The starting design was a 63-residue helical minibinder modelled against the ribosomal protein S18 acetylase RimI from Jannaschia. It lay with one helix along an edge strand of the target and its C-terminal tail reaching in among the neighbouring strands. All structures and binding effects described here are predictions from computer-generated interfaces, not measurements.

Target sequence: MIRPATSADRTAIRDLHLASWRDSYGAELSADYLRDTLPAAMDEKWSARTFGAPELTLVAYTDTEMTGFACALTDRDPPLIDNLHVRPELRGGGTGGKLLAAMKVALREAGFVRAYLTVLESNPRALAFYLAQGGVDEGPVDDIMVGHVVKARRIGFDLCS

Starting binder sequence: SIYDELKEIADKLDDEGRFNLAIALIRVLYYNPEEAEELSEEDREDAKRFLDELLKKYERDPQ

Predicted structure:
């Protein structure tokens, strides 16, 4: 089941985001950072979120267990999909595609015609996923990950087709 | 101060411009030691403080 998040979901989102980064970015981030610093950084990030405009946050649940979440920031033009994470053990099971489809619908219903995100060049699995979901590779960009400049691809989505 | 000068520049930029300013500051402060050494310690700390404020608002989670 996919629904809009509320502040009651904050802890589950933070825990899932932390688990997703620990699983995915061991090559990019030090073990010390992932173990010792990332938990507090995730606390700070999610404490600042209000779960209302301009944040658009969706959660996916199976029964009482959160399986994924996605977030977009609508104070960008076009809106930025700044997060899409699925529990690591559930990746490849279609939850990510359902979350992205639901986010596209939610952004279109809010009046937006395009959205974008960035994908690390070091993450070809994510790139392939977003292209398969109808994203268009709009070229290379610099991005920032944990205070470091990283190479990424800008992926655009047309929400009206 | 360097902080005030950077804030004045940032106020004239759009969101993309402010994100690119953060990129430039990271490069000057952390990637180019010759350029960072041209700043006084106070100026470096002012620039770092301003960068931290930009990142709180404009940092992204690349996927």

On the binder's second helix, F19, I23 and I26 gathered around target I144, and I23, I26 and Y31 covered target V149. Binder R27 formed a salt bridge with target D142, while L55, on the fourth helix, also leaned on I144. In the tail, R60 paired with target D143, D61 paired with target K45, and P62 rested on target L120 and D143. The terminal Q63 hydrogen-bonded to target Y130 and to the backbone of I81, T118 and L120.

Trial 1 changed L to Q at position 55, and predicted binding was greatly reduced. The leucine had packed against target I144, whereas the glutamine variant could not be placed reliably on the target. Losing a nonpolar contact may have mattered in this sequence, though there was no dependable structure to confirm it.

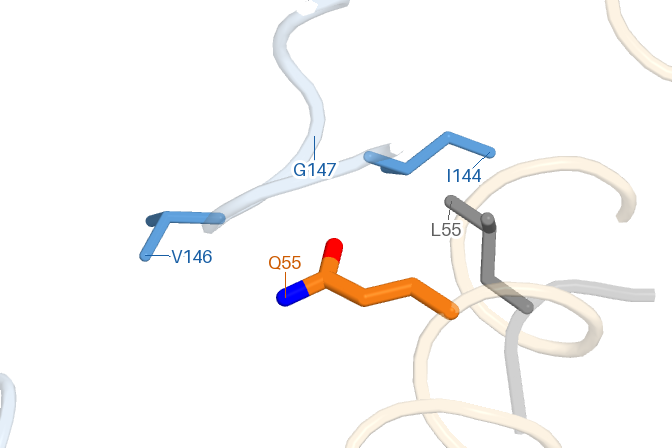
L to Q at position 55, overlaid on the parent's pose near target I144, V146 and G147, with the old side chain gray, the new one orange and target residues blue. These views use one predicted model apiece and draw its polar contacts as dashes; only those that persist from model to model count as bonds in the text.

Trial 2 combined I to V at position 23, Y to K at position 31, Y to F at position 58 and Q to R at position 63. The predicted effect was strongly negative, and no convincing complex emerged. Binder Y58 had only grazed target R76, but I23 and Y31 had covered V149 and Q63 had anchored the tail, so several mutations could have been responsible.

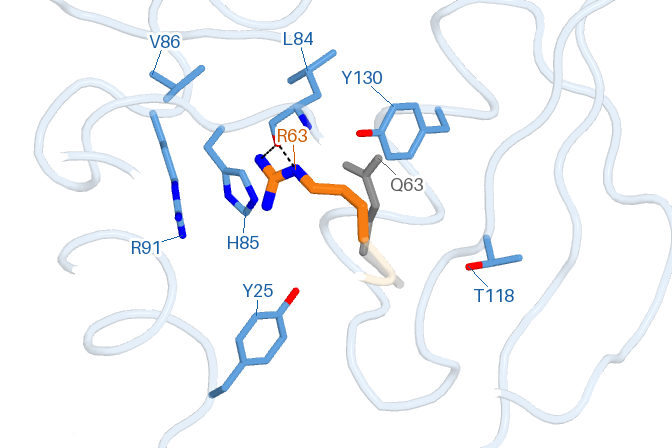
Q to R at position 63, with target residues including Y25, L84, T118 and Y130.

In trial 3, D to P at position 15, F to H at position 19 and Y to E at position 31 together raised predicted affinity sharply. Binder P15 packed on target R76, which the aspartate had scarcely reached. H19 kept the phenylalanine's packing on D143 and I144 and added a hydrogen bond to D143, plausibly a good match for a spot where an acid adjoins a hydrophobic residue. E31 still touched V149 but lacked the tyrosine's bond to its backbone. Elsewhere, binder E16 replaced R60 as the hydrogen-bond partner of target Y116. All three mutations were carried forward in the parent sequence, the best design so far.

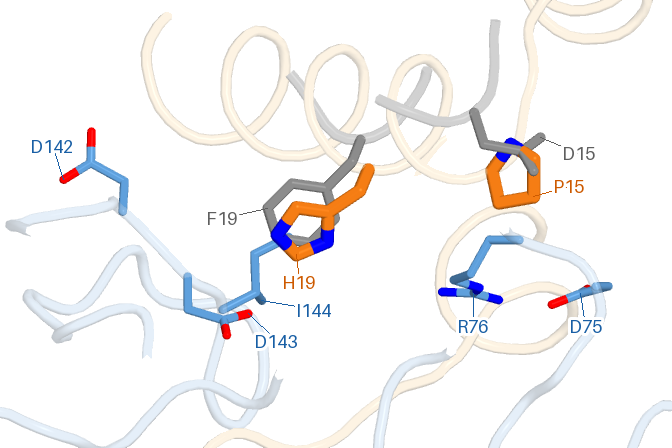
F to H at position 19 and D to P at position 15, with target D75, R76, D142, D143 and I144.

Trial 4 introduced H to K at position 19, K to R at position 56 and Q to R at position 63, which were predicted to diminish binding greatly. Binder K19 lost the histidine's hydrogen bond to target D143 and hardly met the strand, while R56 touched E44 without the lysine's salt bridge. R63 found new backbone partners but gave up target Y130 and L120. With all three sites disturbed, none could be singled out.

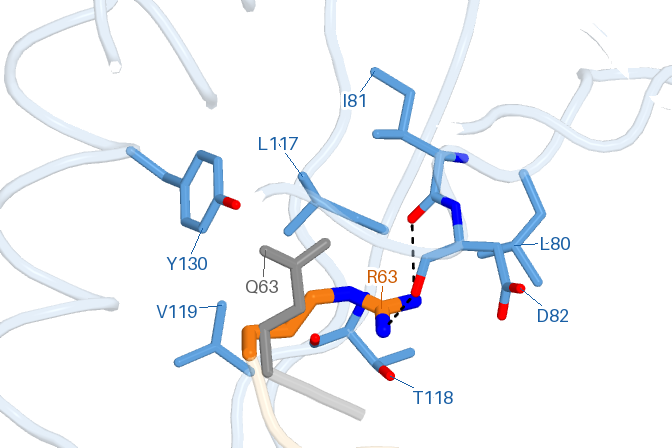
Q to R at position 63, with target residues including I81, D82, T118 and Y130.

Trial 5, R to E at position 27, was predicted to be very harmful. The arginine had paired with target D142 and packed on V149, and the variant had no trustworthy pose. Reversing the charge probably turned attraction to D142 into repulsion.

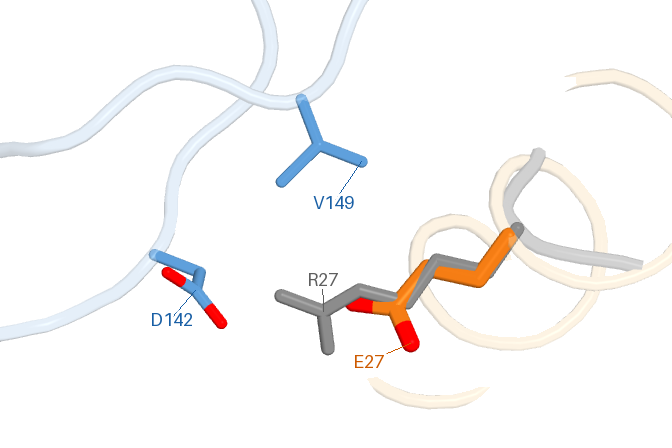
R to E at position 27, overlaid on the parent's pose beside target D142 and V149.

Trial 6 made P to L at position 15, E to Q at position 59, P to D at position 62 and Q to S at position 63. Predicted affinity fell steeply, leaving the binding mode unresolved. An aspartate replacing P62 would sit near the target's own D143, and serine is probably too short to reach Y130 as Q63 did. Changes to the packing of P15 on R76 and E59 on K45 could also have contributed.

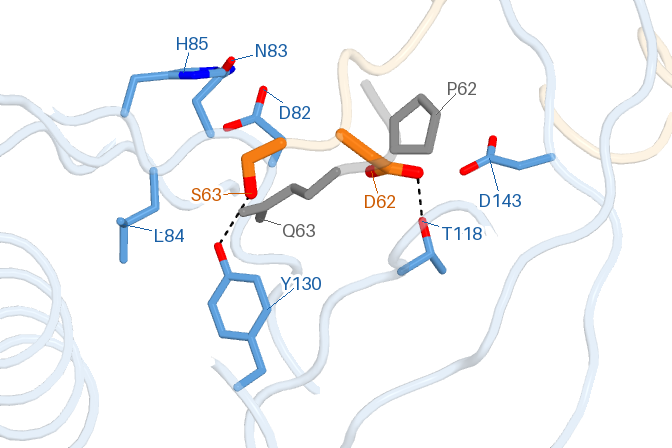
Q to S at position 63 and P to D at position 62, with target residues including N83, T118, Y130 and D143.

Trial 7 reverted E to Y at position 31, and predicted binding was essentially unchanged. Both residues packed on target V149, and restoring the tyrosine's bond to that backbone brought no evident benefit. This suggested that the gain in trial 3 came from position 15, position 19 or both. The parent sequence kept E31.

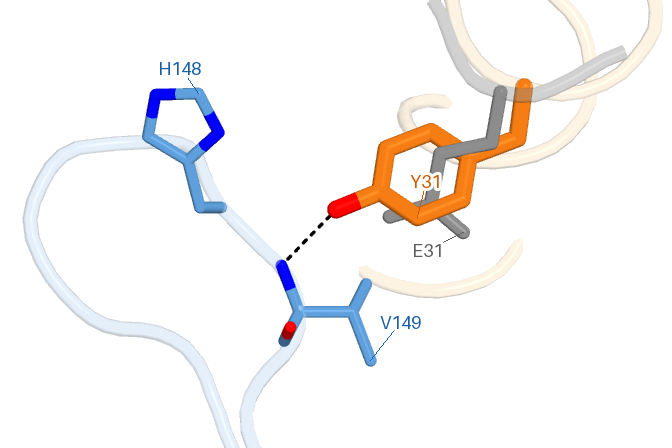
E to Y at position 31, with target H148 and V149.

With P to N at position 15, R to Y at position 60 and Q to W at position 63, trial 8 had a strongly negative predicted effect. The variant found no well-defined position on the target. Tyrosine could not reproduce the salt bridge from R60 to target D143, tryptophan may have been too bulky for the site of Q63, and the proline that packed on R76 was gone too.

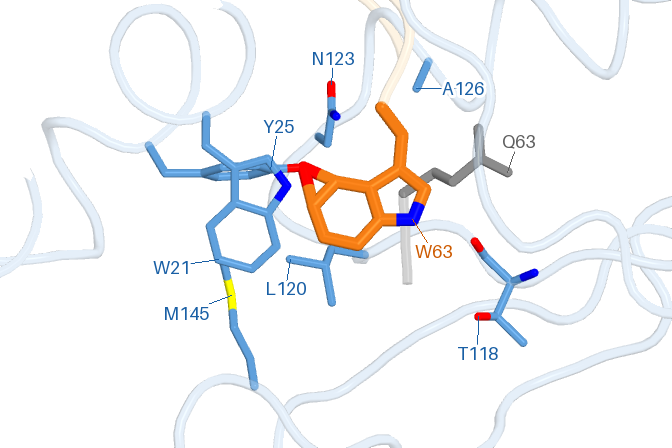
Q to W at position 63, with target residues including W21, Y25, T118 and L120.

Trial 9 changed R to K at position 27, and predicted binding improved. Lysine kept both the salt bridge with target D142 and the packing on V149. Binder R60 regained its hydrogen bond to Y116, while H19, I23 and I26 each shed some packing. These contacts did not clearly explain the advantage, but the result fitted a preference for positive charge here. K27 entered the parent sequence.

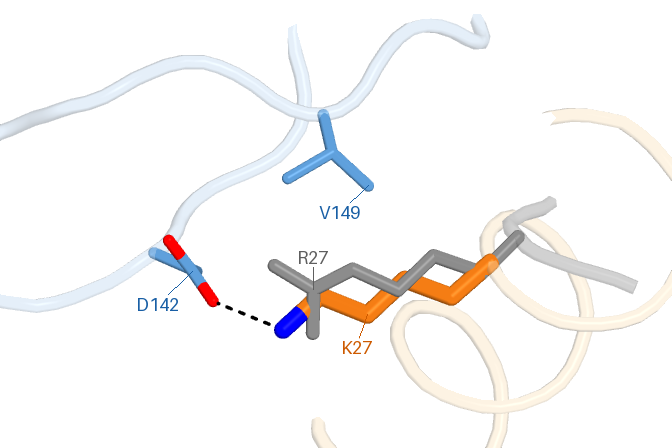
R to K at position 27, with target D142 and V149.

Trial 10 returned to L to Q at position 55, which this time was predicted to be harmless. Glutamine only brushed target I144 and G147, where leucine had packed on I144. The contrast with trial 1 suggested that the leucine's value depended on the surrounding sequence, perhaps because the second helix now held on better. With no gain, the mutation was not adopted.

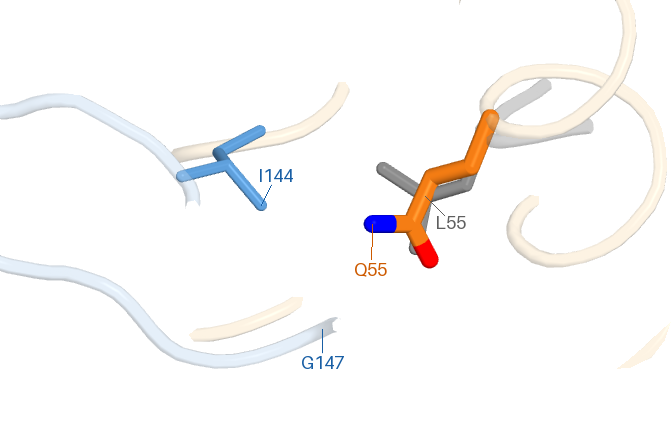
L to Q at position 55, with target I144 and G147.

Trial 11 rewrote the tail with E to K at position 59, D to E at position 61 and P to F at position 62, and predicted binding was heavily reduced. No reliable pose was obtained. In the parent sequence, E59 lay at the fringe near the basic target residues K45 and R49, D61 met W21 and K45, and P62 fitted against L120 and D143. An added positive charge, a longer acid or the loss of proline's rigidity could each have unsettled the tail.

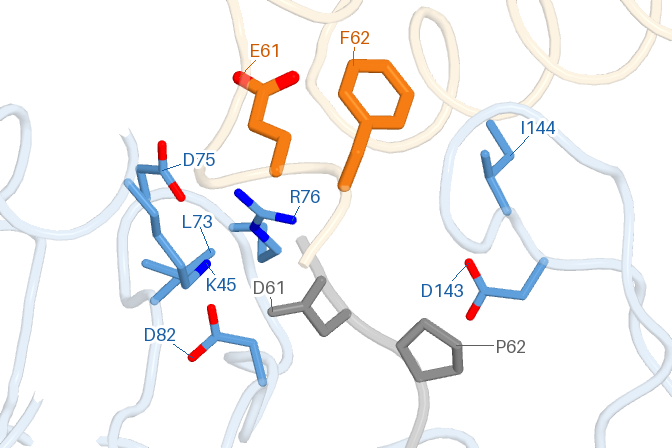
P to F at position 62 and D to E at position 61, overlaid on the parent's pose near target residues including K45, D82 and D143.

In trial 12, I to N at position 26, K to A at position 27 and P to H at position 62 were predicted to diminish binding severely. The modelling could not settle on a complex. The set put a polar amide where I26 had covered target I144 and V149, removed the charge facing D142 and replaced the proline against L120, probably weakening helix and tail at once.

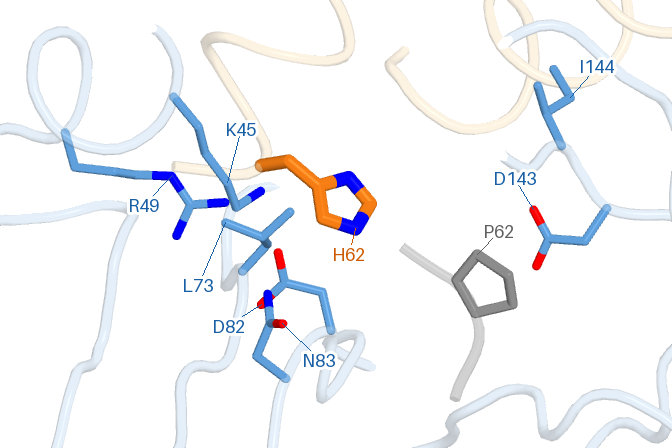
P to H at position 62, overlaid on the parent's pose near target residues including N83, D143 and I144.

Trial 13 brought together I to Y at position 23, I to L at position 26, E to Y at position 59 and P to E at position 62. Predicted affinity fell a long way, and the binder docked differently. Its Y23 and L26 left the I144 strand for target P124 and L127, Y59 also met P124, and E62 hydrogen-bonded to N123. These new contacts apparently did not make up for the original arrangement.

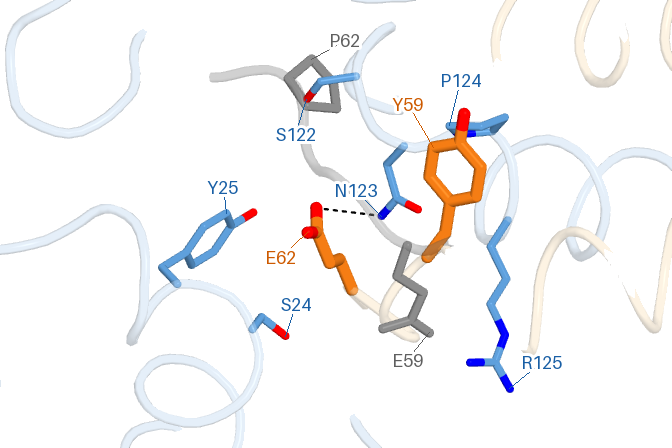
P to E at position 62 and E to Y at position 59, with the parent overlaid on the variant's pose near target residues including S24, N123, P124 and R125.

Trial 14 made E to A at position 31, L to A at position 55 and D to A at position 61, a set predicted to be very harmful. The parent's side chains had touched target V149, I144, and W21 and K45 respectively, and the variant's placement was uncertain. Since positions 31 and 55 had each tolerated a substitution, D61 was a reasonable suspect, but trimming all three may have had a cumulative cost.

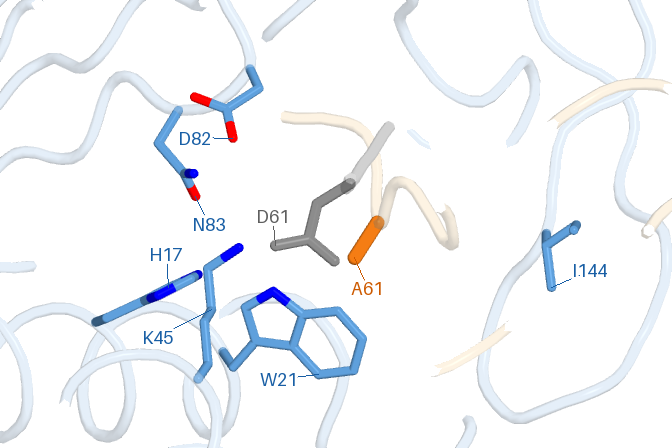
D to A at position 61, with target residues including H17, W21, K45 and N83.

Trial 15 changed only I to T at position 23, and the predicted effect was strongly negative. Isoleucine had packed on target D142 and I144, whereas threonine touched only V149. Binder E16 also lost its salt bridge with target R76, and extra packing by H19 and I26 did not compensate. The smaller, more polar side chain probably covered I144 too poorly.

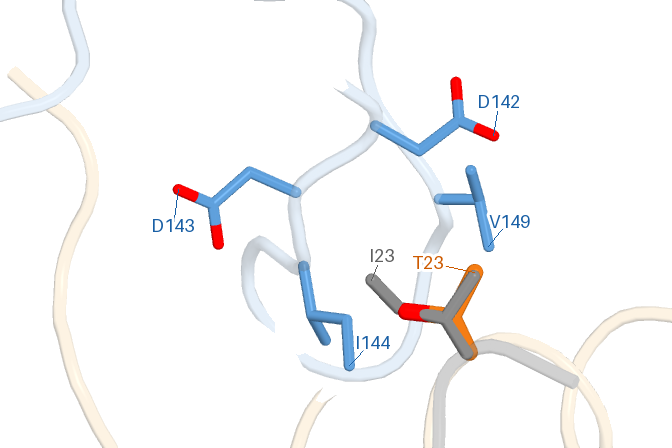
I to T at position 23, with target D142, D143, I144 and V149.

Trial 16 used I to L at position 23, E to M at position 31 and E to T at position 59. Predicted binding was greatly reduced, with no credible pose. Binder E31 had touched target V149 and E59 had been peripheral, while I23 sat centrally on D142 and I144. Isoleucine's shape may therefore matter as well as its hydrophobicity, although the leucine was not tested alone.

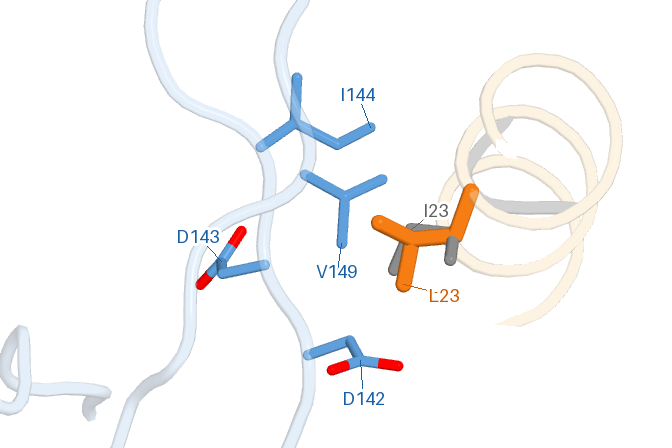
I to L at position 23, overlaid on the parent's pose beside target D142, D143, I144 and V149.

Trial 17 combined E to D at position 16, N to Q at position 20, L to Q at position 55 and E to G at position 59, which were predicted to boost binding. The shorter D16 kept the packing and salt bridge with target R76 and the hydrogen bond to Y116. Binder Q20 and G59 made no lasting contact, and Q55 only grazed I144. Elsewhere, I23 regained V149 and K56 formed a salt bridge with target E44, while D61 lost its pairing with K45. Glycine may have let the tail settle differently, but no single mutation could be credited. All four joined the parent sequence.

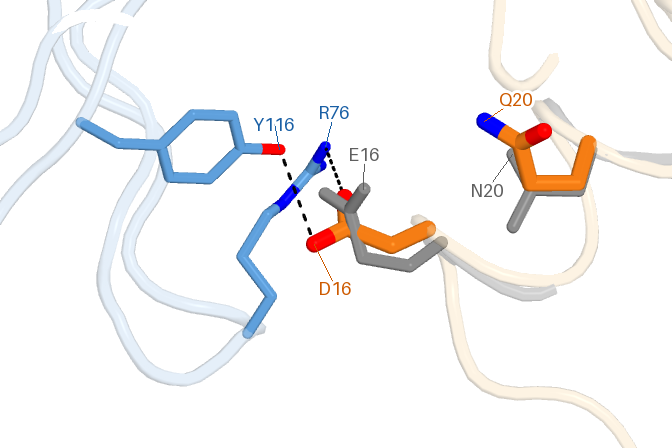
E to D at position 16 and N to Q at position 20, with target R76 and Y116.

Trial 18 made H to F at position 19, K to H at position 27 and K to N at position 56, and predicted affinity fell sharply. Binder F19 packed on target D143 and I144 but could not hydrogen-bond, H27 touched V149 without pairing with D142, and N56 lost the salt bridge with E44. D16 also let go of Y116. Although D61 recovered K45, the result suggested that polar partners for the target's acids mattered collectively.

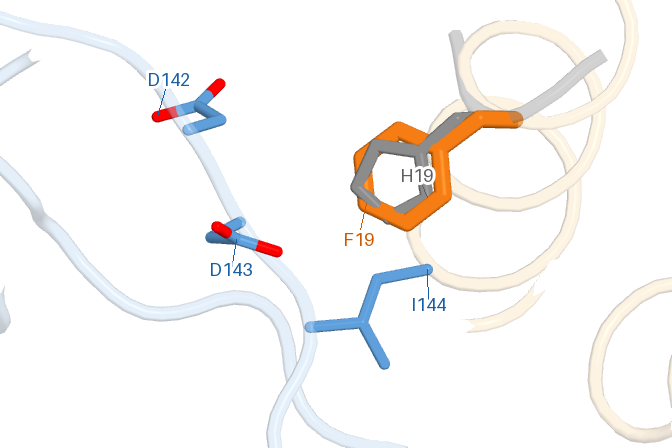
H to F at position 19, with target D142, D143 and I144.

The best design overall came from trial 17. It carried P15, D16, H19, Q20, K27, E31, Q55 and G59, and had a confidently modelled interface with predicted binding far stronger than at the start.

Final binder sequence: SIYDELKEIADKLDPDGRHQLAIALIKVLYENPEEAEELSEEDREDAKRFLDELQKKYGRDPQ

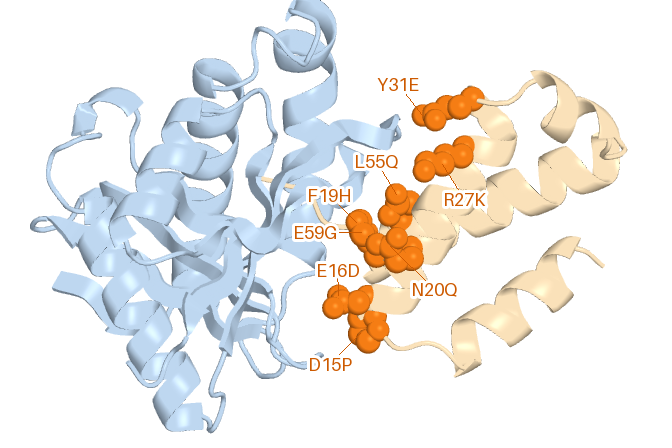
The final complex, with the target pale blue, the binder pale orange and side chains that differ from the start as orange spheres.

The predictions favored a binder that covered target I144 and V149 with nonpolar side chains and met the surrounding charges with complementary ones. Binder I23 and I26 supplied the cover, and single mutations gave the clearest guidance: keep isoleucine over threonine at position 23, and face D142 with a positive residue at position 27, preferably lysine and not an acid. Combined mutations also supported H19 as a hydrogen-bond partner for target D143, P15 and an acid at position 16 against R76 and Y116, and K56 opposite E44. Position 31 accepted tyrosine or glutamate, and position 55 accepted glutamine in the later designs.

In the tail, the predictions favored retaining R60 by target L80 and Y116, D61 against W21, a compact P62 on L120 and D143, and the amide of Q63 by I81 and Y130. Every variant that altered this stretch had much weaker predicted binding, although each also carried other mutations. The changes to avoid were bulky or differently charged residues in the tail, smaller polar residues over I144 at positions 23 and 26, and loss of the partners for the target's acids.